# Designing a minibinder against a bacterial lamin tail domain-containing protein

Target sequence: MDGVGDVCAAAATPKVVIQELLYDGPGADADDVFTELMGPPGMSLTGWSLVGINGANGTLYHTVNLDGVVIPSDGILVLATSTANAGVAPYRDVAVDVDWQNGPDAVQLWDATGVMVDALQYGNAGSFNAGEGDYASTTPAGQSLSRDASGTDTDDNATDFTVGAPTPGTP

Starting binder sequence: MKYIQRKLISEDGEVILATIYKKDLKNATVNLNGKPADPENIVAVKEAEYDEEKGTLVAYFPDDDKPRTFKEI

Folding the sequences together gives this model.
């Protein structure tokens, strides 16, 4: 798409991306973690799933079912746990278990027809890379991996994701 | 499209559905029973090489130190 008629990435983009991931909180990991998706406002994610793949051994360790989830009107969907703290809870759109392992691991997004839509491999080198291209960096506790504000996806995790302060609810 | 998705079979008759990263043909995720959207049967493979001309995938699967070969059905 050459940008014609495109006033924001979420509204004009026909696909959903993993926009930001915090998997390692500064204390109790479940209270600070979140997964942020960006996509077309109003799109239903019924039948979609997020899966966690262990990068050391290649096996699936966790599945998040997205039945009944709808991308908000601003195109930014924040998934966080039911115990999310004050830094995350005000931005949480859906309470689900998004407490992913510390790397090497991948998070993959699958649509309702069984097509993989996006993937993020992070951490040090794992034997089983289930992401896109080279892996993204390990984060310090309390920091996140984030695409740029436009959700740029070059199909290379190392290029597309930057370590930084978490911005739940903001691309 | 980022991925090539192929239904493949081994010499001993095992069927898989492989989702293969199109840019380098080296990253692959496999549905072990050949069915899409079955999270109980998704694995990643390592050292994958997909030959588009021959329709063959060679990769190491979890818990196996020998490579496996699959051909497009």
């Amino acid at each position: 798409m050459d940008g014609v008629g495109d006033v924001c990435a979420a509204a004009a983009t026909p696909k959903v991306v993993i926009q930001e991931l915090l998997y390692d909180g500064p204390g109790a990991d479940a209270d600070d973690v979140f997964t942020e998706l960006m996509g077309p406002p109003g799109m239903s994610l019924t039948g979609w799933s997020l899966v966690g793949i262990n990068g050391a051994n290649g096996t699936l360790y966790h599945t998040v079912n997205l039945d009944g989830v709808v991308i908000p009107s601003d195109g930014i969907l924040v998934l966080a746990t039911s115990t999310a703290n004050a830094g995350v809870a005000p931005y949480r759109d859906v309470a689900v278990d998004v407490d992913w392992q510390n790397g090497p691991d991948a998070v993959q997004l699958w649509d309702a027809t069984g097509v993989m839509v996006d993937a993020l491999q992070y951490g040090n080198a794992g034997s089983f890379n289930a992401g896109e291209g080279d892996y993204a960096s390990t984060t310090p506790a309390g920091q996140s991996l984030s695409r740029d504000a436009s959700g740029t996806d070059t199909d290379d995790n190392a290029t597309d994701f930057t370590v930084g302060a978490p911005t739940p609810g903001t691309p | 499209m980022k991925y090539i998705q192929r239904k493949l079979i081994s010499e001993d008759g095992e069927v898989i559905l492989a989702t293969i990263y199109k840019k380098d043909l080296k990253n692959a995720t496999v549905n072990l029973n050949g069915k899409p959207a079955d999270p109980e049967n998704i694995v990643a493979v390592k050292e994958a090489e997909y030959d588009e001309e021959k329709g063959t995938l060679v990769a190491y699967f979890p818990d196996d130190d020998k490579p496996r070969t699959f051909k497009e059905i």

The site on this lamin tail domain-containing protein combined a largely hydrophobic surface (L60, W110, M116, F128), an acidic cluster (D118, E132, D153, D155) and exposed loop backbone at G58 and G114. The 73-residue binder met it with four strands and nearby loops.

All structures and binding outcomes here were computed, and none was measured experimentally. Each round made one mutation in the incumbent, the best binder so far.

## Round 1: A37L

Binder A37, in a loop, only grazed target G114. Leucine was computed to be neutral, and the starting design remained the incumbent. L37 reached target W110, but this added hydrophobic contact apparently counted for little.

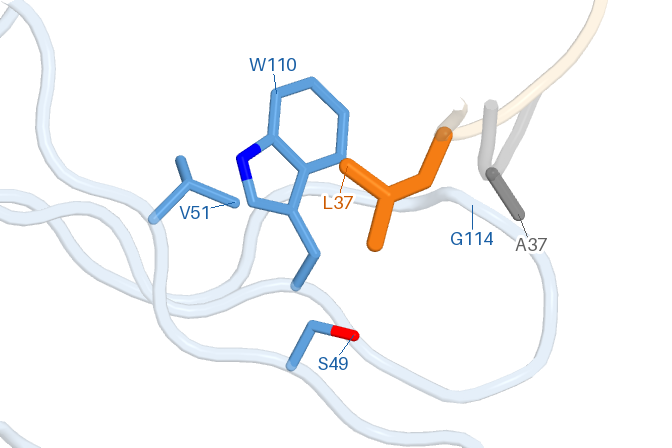
Binder mutation A37L, with the old side chain in gray, the new one in orange, and target S49, V51, W110 and G114 in blue. Only one of the repeated predictions is pictured each time, with dashes for its possible hydrogen bonds; the discussion ignores those that don't recur across predictions.

## Round 2: A44I

On binder strand 4, A44 shared a backbone hydrogen bond with target G58 and lay against G58 and F128. Isoleucine was computed to be strongly unfavorable and was dropped. The complex could no longer be modelled reliably, perhaps because a side chain branching so near the backbone crowded this close approach.

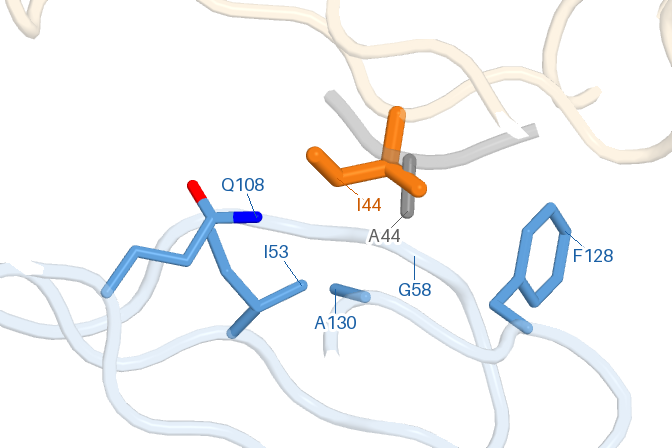
Binder mutation A44I beside target I53, G58, Q108, F128 and A130.

## Round 3: A44Q

Glutamine replaced the same binder alanine, next to target G58 and F128. The mutation was computed to be unfavorable, so A44 stayed. Q44 kept the backbone bond and reached target N129 and A130, but binder K46 lost target S127, and binder P62 lost target G58 and T59. The extra bulk probably displaced neighboring contacts.

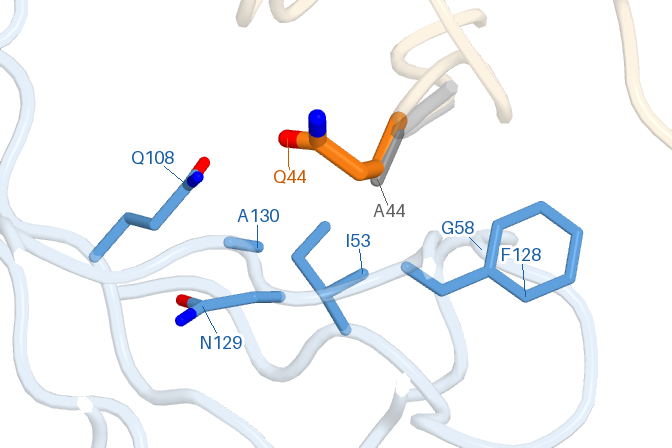
Binder mutation A44Q among target G58, F128, N129 and A130.

## Round 4: Y21F

Binder Y21, on strand 2, rested on target E132, G133 and D155 and hydrogen-bonded to the D155 backbone. Computed to be favorable, Y21F entered the incumbent. F21 still touched target E132 and D155, without the hydrogen bond. Burying the tyrosine hydroxyl may have cost more than its bond repaid.

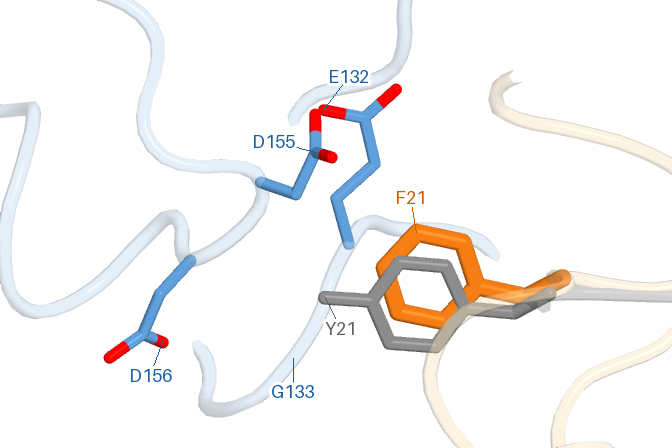
Binder mutation Y21F near target E132, G133, D155 and D156.

## Round 5: K46L

The binder's loop residue K46 lay along target S127 and F128. Leucine there was computed to be highly unfavorable and was discarded. L46 only brushed S127, and binder N27 lost its packing against target N129. The shorter, branched side chain probably could not reach across this target loop.

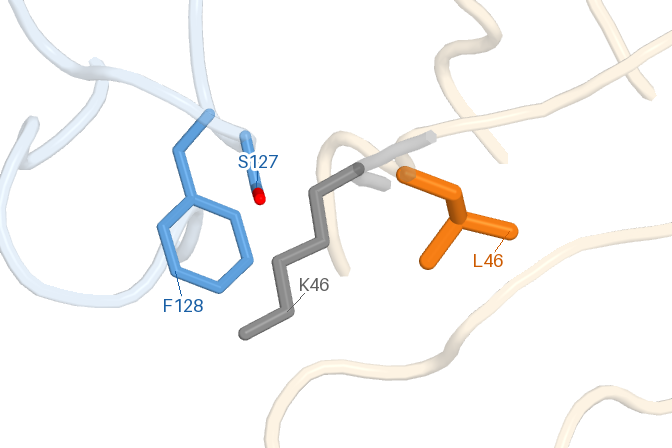
Binder mutation K46L with target S127 and F128.

## Round 6: E40S

Binder E40, also in a loop, made marginal contact with target L60. Serine was computed to make no real difference, so E40 was retained. S40 was similarly peripheral, and a new contact between binder P36 and target G114 brought no evident benefit.

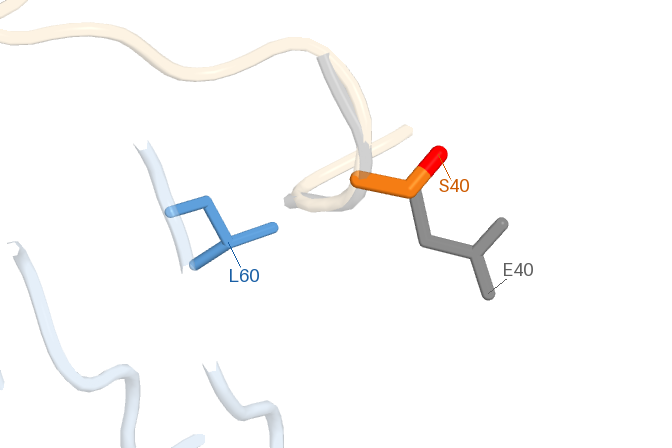
Binder mutation E40S near target L60.

## Round 7: K23S

From a binder loop, K23 hydrogen-bonded to the backbone of target T154. Shortening it to serine was computed to be unfavorable, and lysine stayed. S23 lost the bond and merely skimmed target D155, suggesting that reach mattered. Binder Y3 and T19 also lost packing against target E132 and W110, respectively.

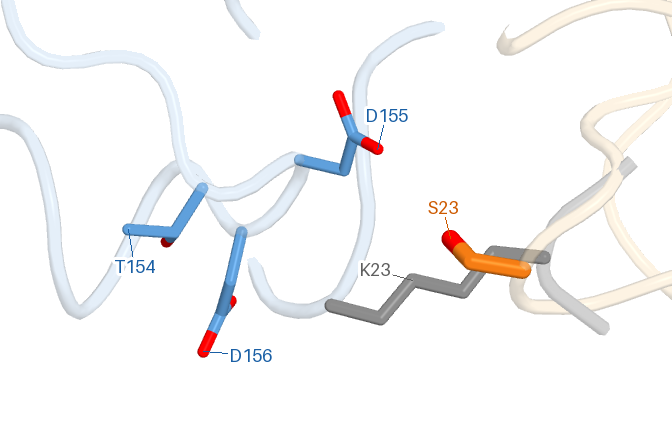
Binder mutation K23S beside target T154, D155 and D156.

## Round 8: P39H

Binder P39 sat in a loop against target T63. The incumbent was unchanged after histidine was computed to be neutral. H39 hydrogen-bonded to target S49 and leaned on S49 and W110. The cost of partly burying a polar ring may have offset these gains.

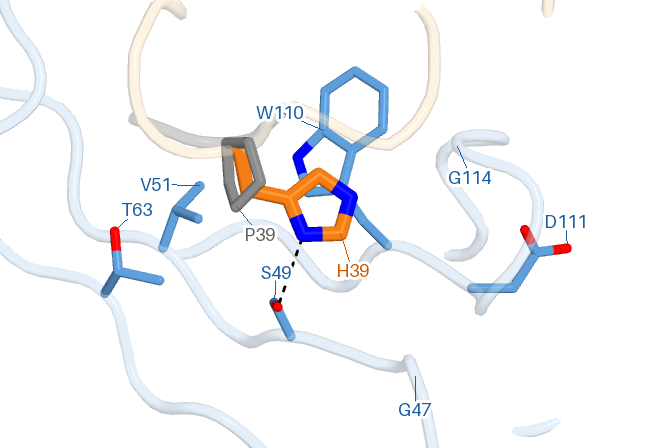
Binder mutation P39H among target S49, V51, T63 and W110.

## Round 9: K46R

Arginine replaced binder K46 at target S127 and F128. The swap was computed to be neutral and was not adopted. R46 preserved both contacts, unlike leucine, which suggested that a long, flexible, positively charged side chain suited this position.

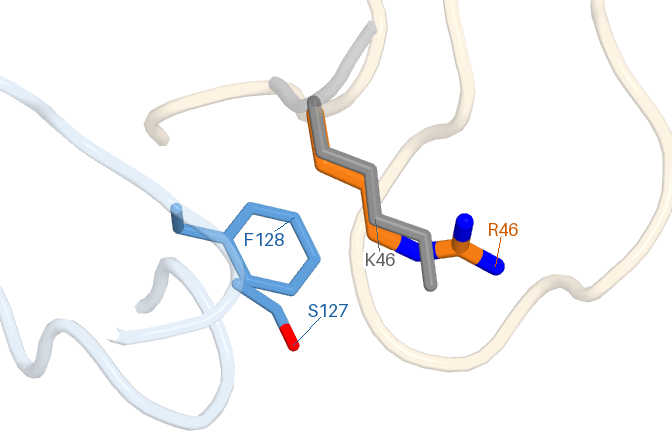
Binder mutation K46R alongside target S127 and F128.

## Round 10: F21G

Glycine removed the binder's F21 ring from target E132 and D155. This was computed to be neither favorable nor unfavorable, and F21 remained. G21 made no lasting contact, but binder K23 settled against target D155, and binder N27 bonded to the target G133 backbone. These contacts may have compensated for the ring.

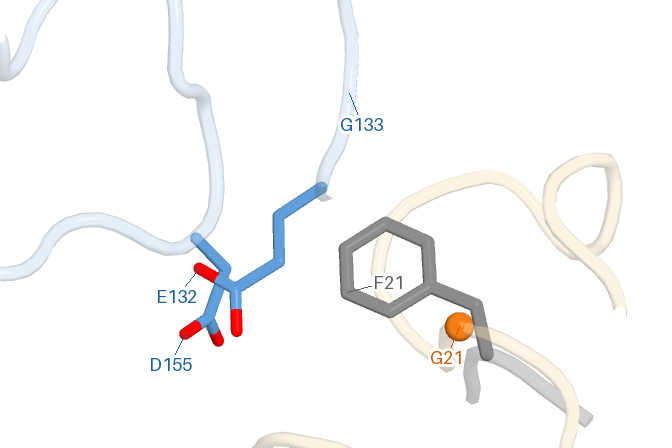
Binder mutation F21G near target E132, G133 and D155.

## Round 11: K2R

Binder loop residue K2 formed salt bridges with target D118, E132, D153 and D155 and bonded to the target V117 backbone. Arginine was computed to be unfavorable and was set aside. R2 kept those interactions, and remained near the like-charged target K15, but lost packing against E132. Its broad guanidinium group probably fitted the acidic cluster less well than lysine's compact tip.

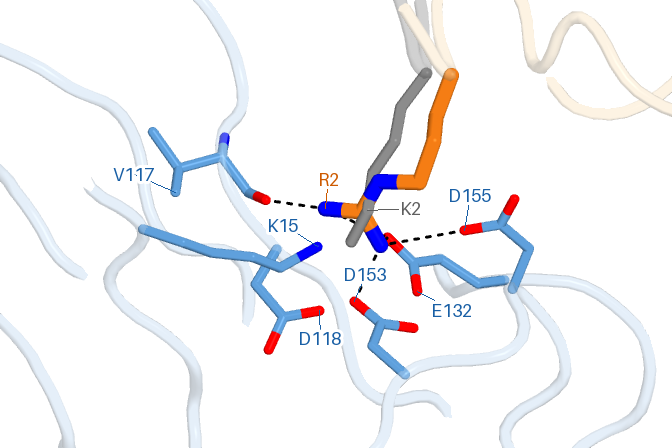
Binder mutation K2R among target K15, V117, D118, E132, D153 and D155.

## Round 12: Y3W

On binder strand 1, Y3 contacted target M116 and E132 and hydrogen-bonded to the latter. Tryptophan was computed to be about equivalent, leaving Y3 in place. W3 kept the packing without the bond, while binder N27 gained a bond to the target G131 backbone. Aromatic packing seemed to matter more than the hydroxyl.

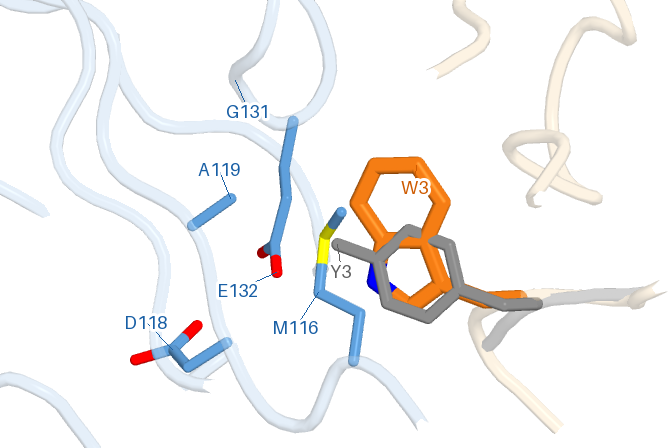
Binder mutation Y3W with target M116, D118, G131 and E132.

## Round 13: Q5L

Binder Q5, further along strand 1, hydrogen-bonded to the backbone of target G114. The change to leucine was computed to be strongly unfavorable and was rejected. L5 had no persistent target contact, and binder T19 lost target W110. Leucine's side chain cannot hydrogen-bond, which likely explained part of the drop.

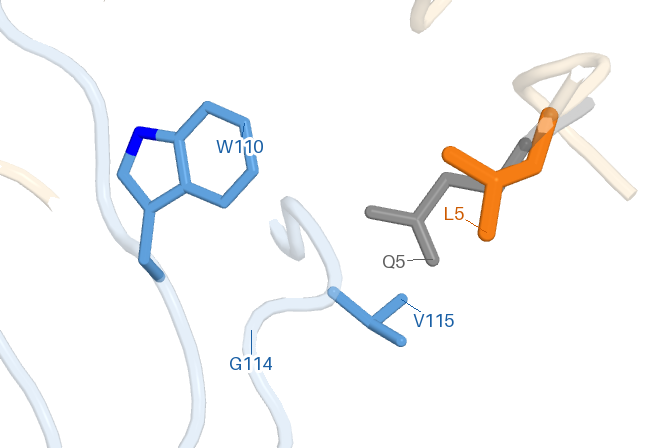
Binder mutation Q5L near target W110, G114 and V115.

## Round 14: Q5P

Proline next replaced binder Q5, the partner of target G114. It was computed to be unfavorable, and glutamine stayed. P5 likewise failed to engage the target, while binder T19 lost target W110 and binder T29 lost target M116. Both substitutions pointed to the missing hydrogen bond, although the contacts did not explain why proline cost less.

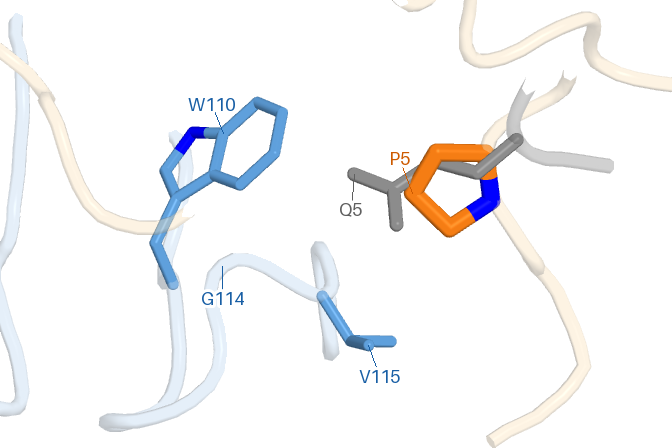
Binder mutation Q5P beside target W110, G114 and V115.

## Round 15: T29Y

On binder strand 3, T29 hydrogen-bonded to target Q108 and nestled against target W110 and M116. Tyrosine was computed to be unfavorable by a large margin and was dropped. Y29 kept the packing but lost the bond, and binder T19 lost both W110 and M116. The large ring probably wedged the surfaces apart.

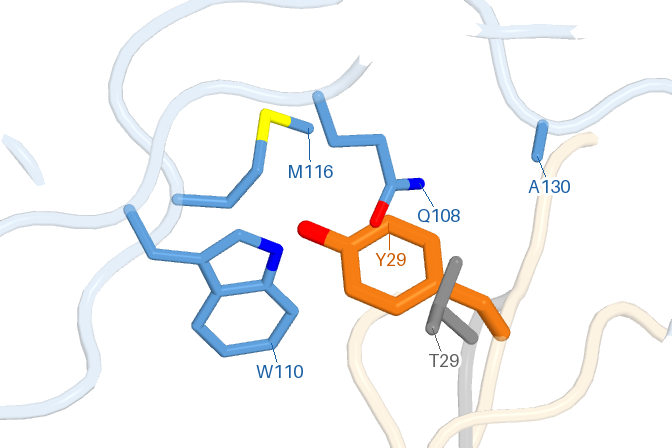
Binder mutation T29Y among target Q108, W110, M116 and A130.

## Round 16: P39I

Isoleucine replaced binder P39, the loop residue touching target T63. The mutation was computed to be favorable and joined Y21F in the incumbent. I39 lay against target S49 and W110, while binder E40 gained a hydrogen bond to target T63, and binder N27 gained one to the target G131 backbone. Histidine had reached the same surface, so the advantage likely came from a nonpolar fit or the accompanying bonds.

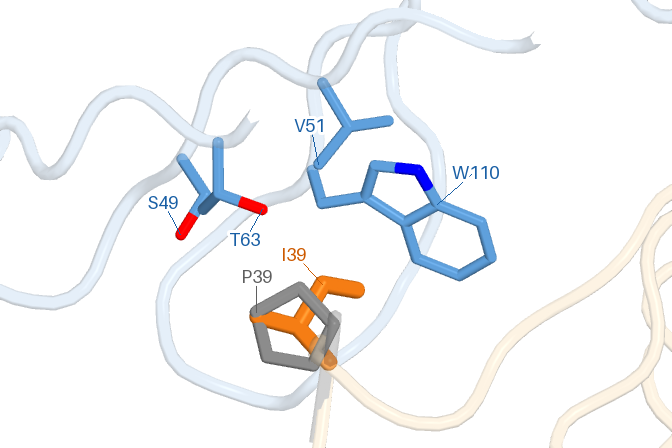
Binder mutation P39I with target S49, V51, T63 and W110.

## Round 17: F21G

With I39 now present, binder F21, still against target E132 and D155, was again changed to glycine. The effect was computed to be neutral, and F21 was kept. As before, G21 lost contact while binder K23 and N27 engaged target D155 and G133, respectively. The gain in round 4 thus seemed to reflect removal of the hydroxyl more than any need for a ring.

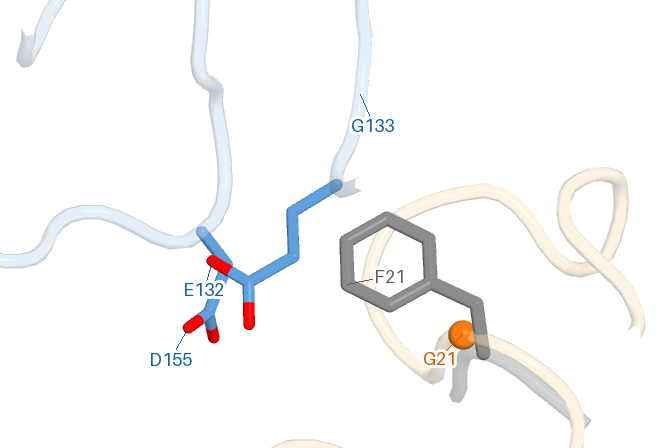
Binder mutation F21G beside target E132, G133 and D155.

## Round 18: V45L

Binder loop residue V45 made only glancing contact with target F128. Leucine was computed to be unfavorable, so valine stayed. L45 scarcely reached target S127 and F128. Binder V43 and P62 gained contacts with target T59 and N57, but binder N27, T29 and P62 lost theirs with target G131, M116 and G58, respectively. The cost probably came from a shift in how the binder sat.

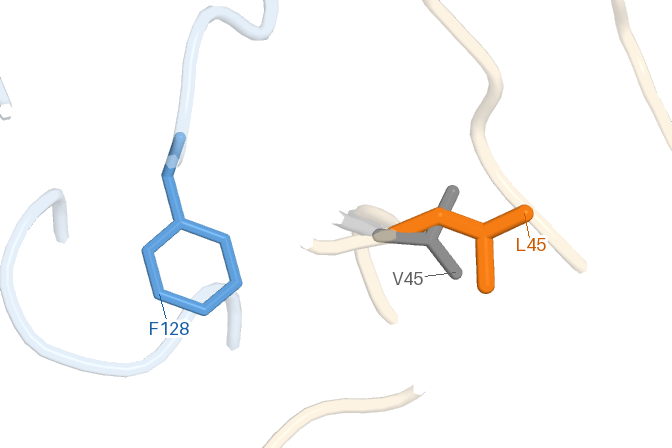
Binder mutation V45L near target F128.

## The final design

The best design carried Y21F and P39I. It was computed to be far more favorable than the start, with a confidently predicted interface.

Final binder sequence: MKYIQRKLISEDGEVILATIFKKDLKNATVNLNGKPADIENIVAVKEAEYDEEKGTLVAYFPDDDKPRTFKEI

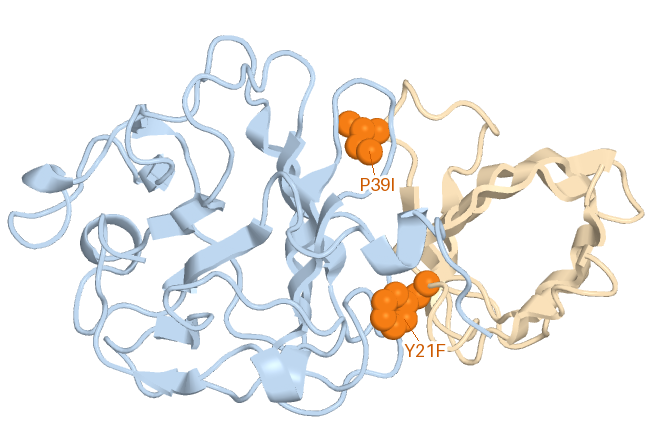
The final complex, with the target in pale blue, the binder in pale orange and the mutated side chains F21 and I39 as orange spheres.

## What this target wants from a binder

The predictions favored lysine at binder position 2, within the target's acidic cluster, and polar side chains that reached specific partners: binder Q5 to the target G114 backbone, binder K23 to the target T154 backbone, and binder T29 to target Q108. Around target W110 they favored isoleucine at binder position 39, alongside the untested T19 and I42. Elsewhere on the binder, they preferred a small alanine at 44 against target G58 and a long lysine or arginine at 46 across target S127 and F128. Position 3 accepted tyrosine or tryptophan, and position 21 phenylalanine or glycine.

The binder changes predicted to be worth avoiding were added bulk at 29, 44 or 45, arginine at 2, tyrosine at 21, shorter side chains at 23 or 46, and loss of the hydrogen-bonding amide at 5.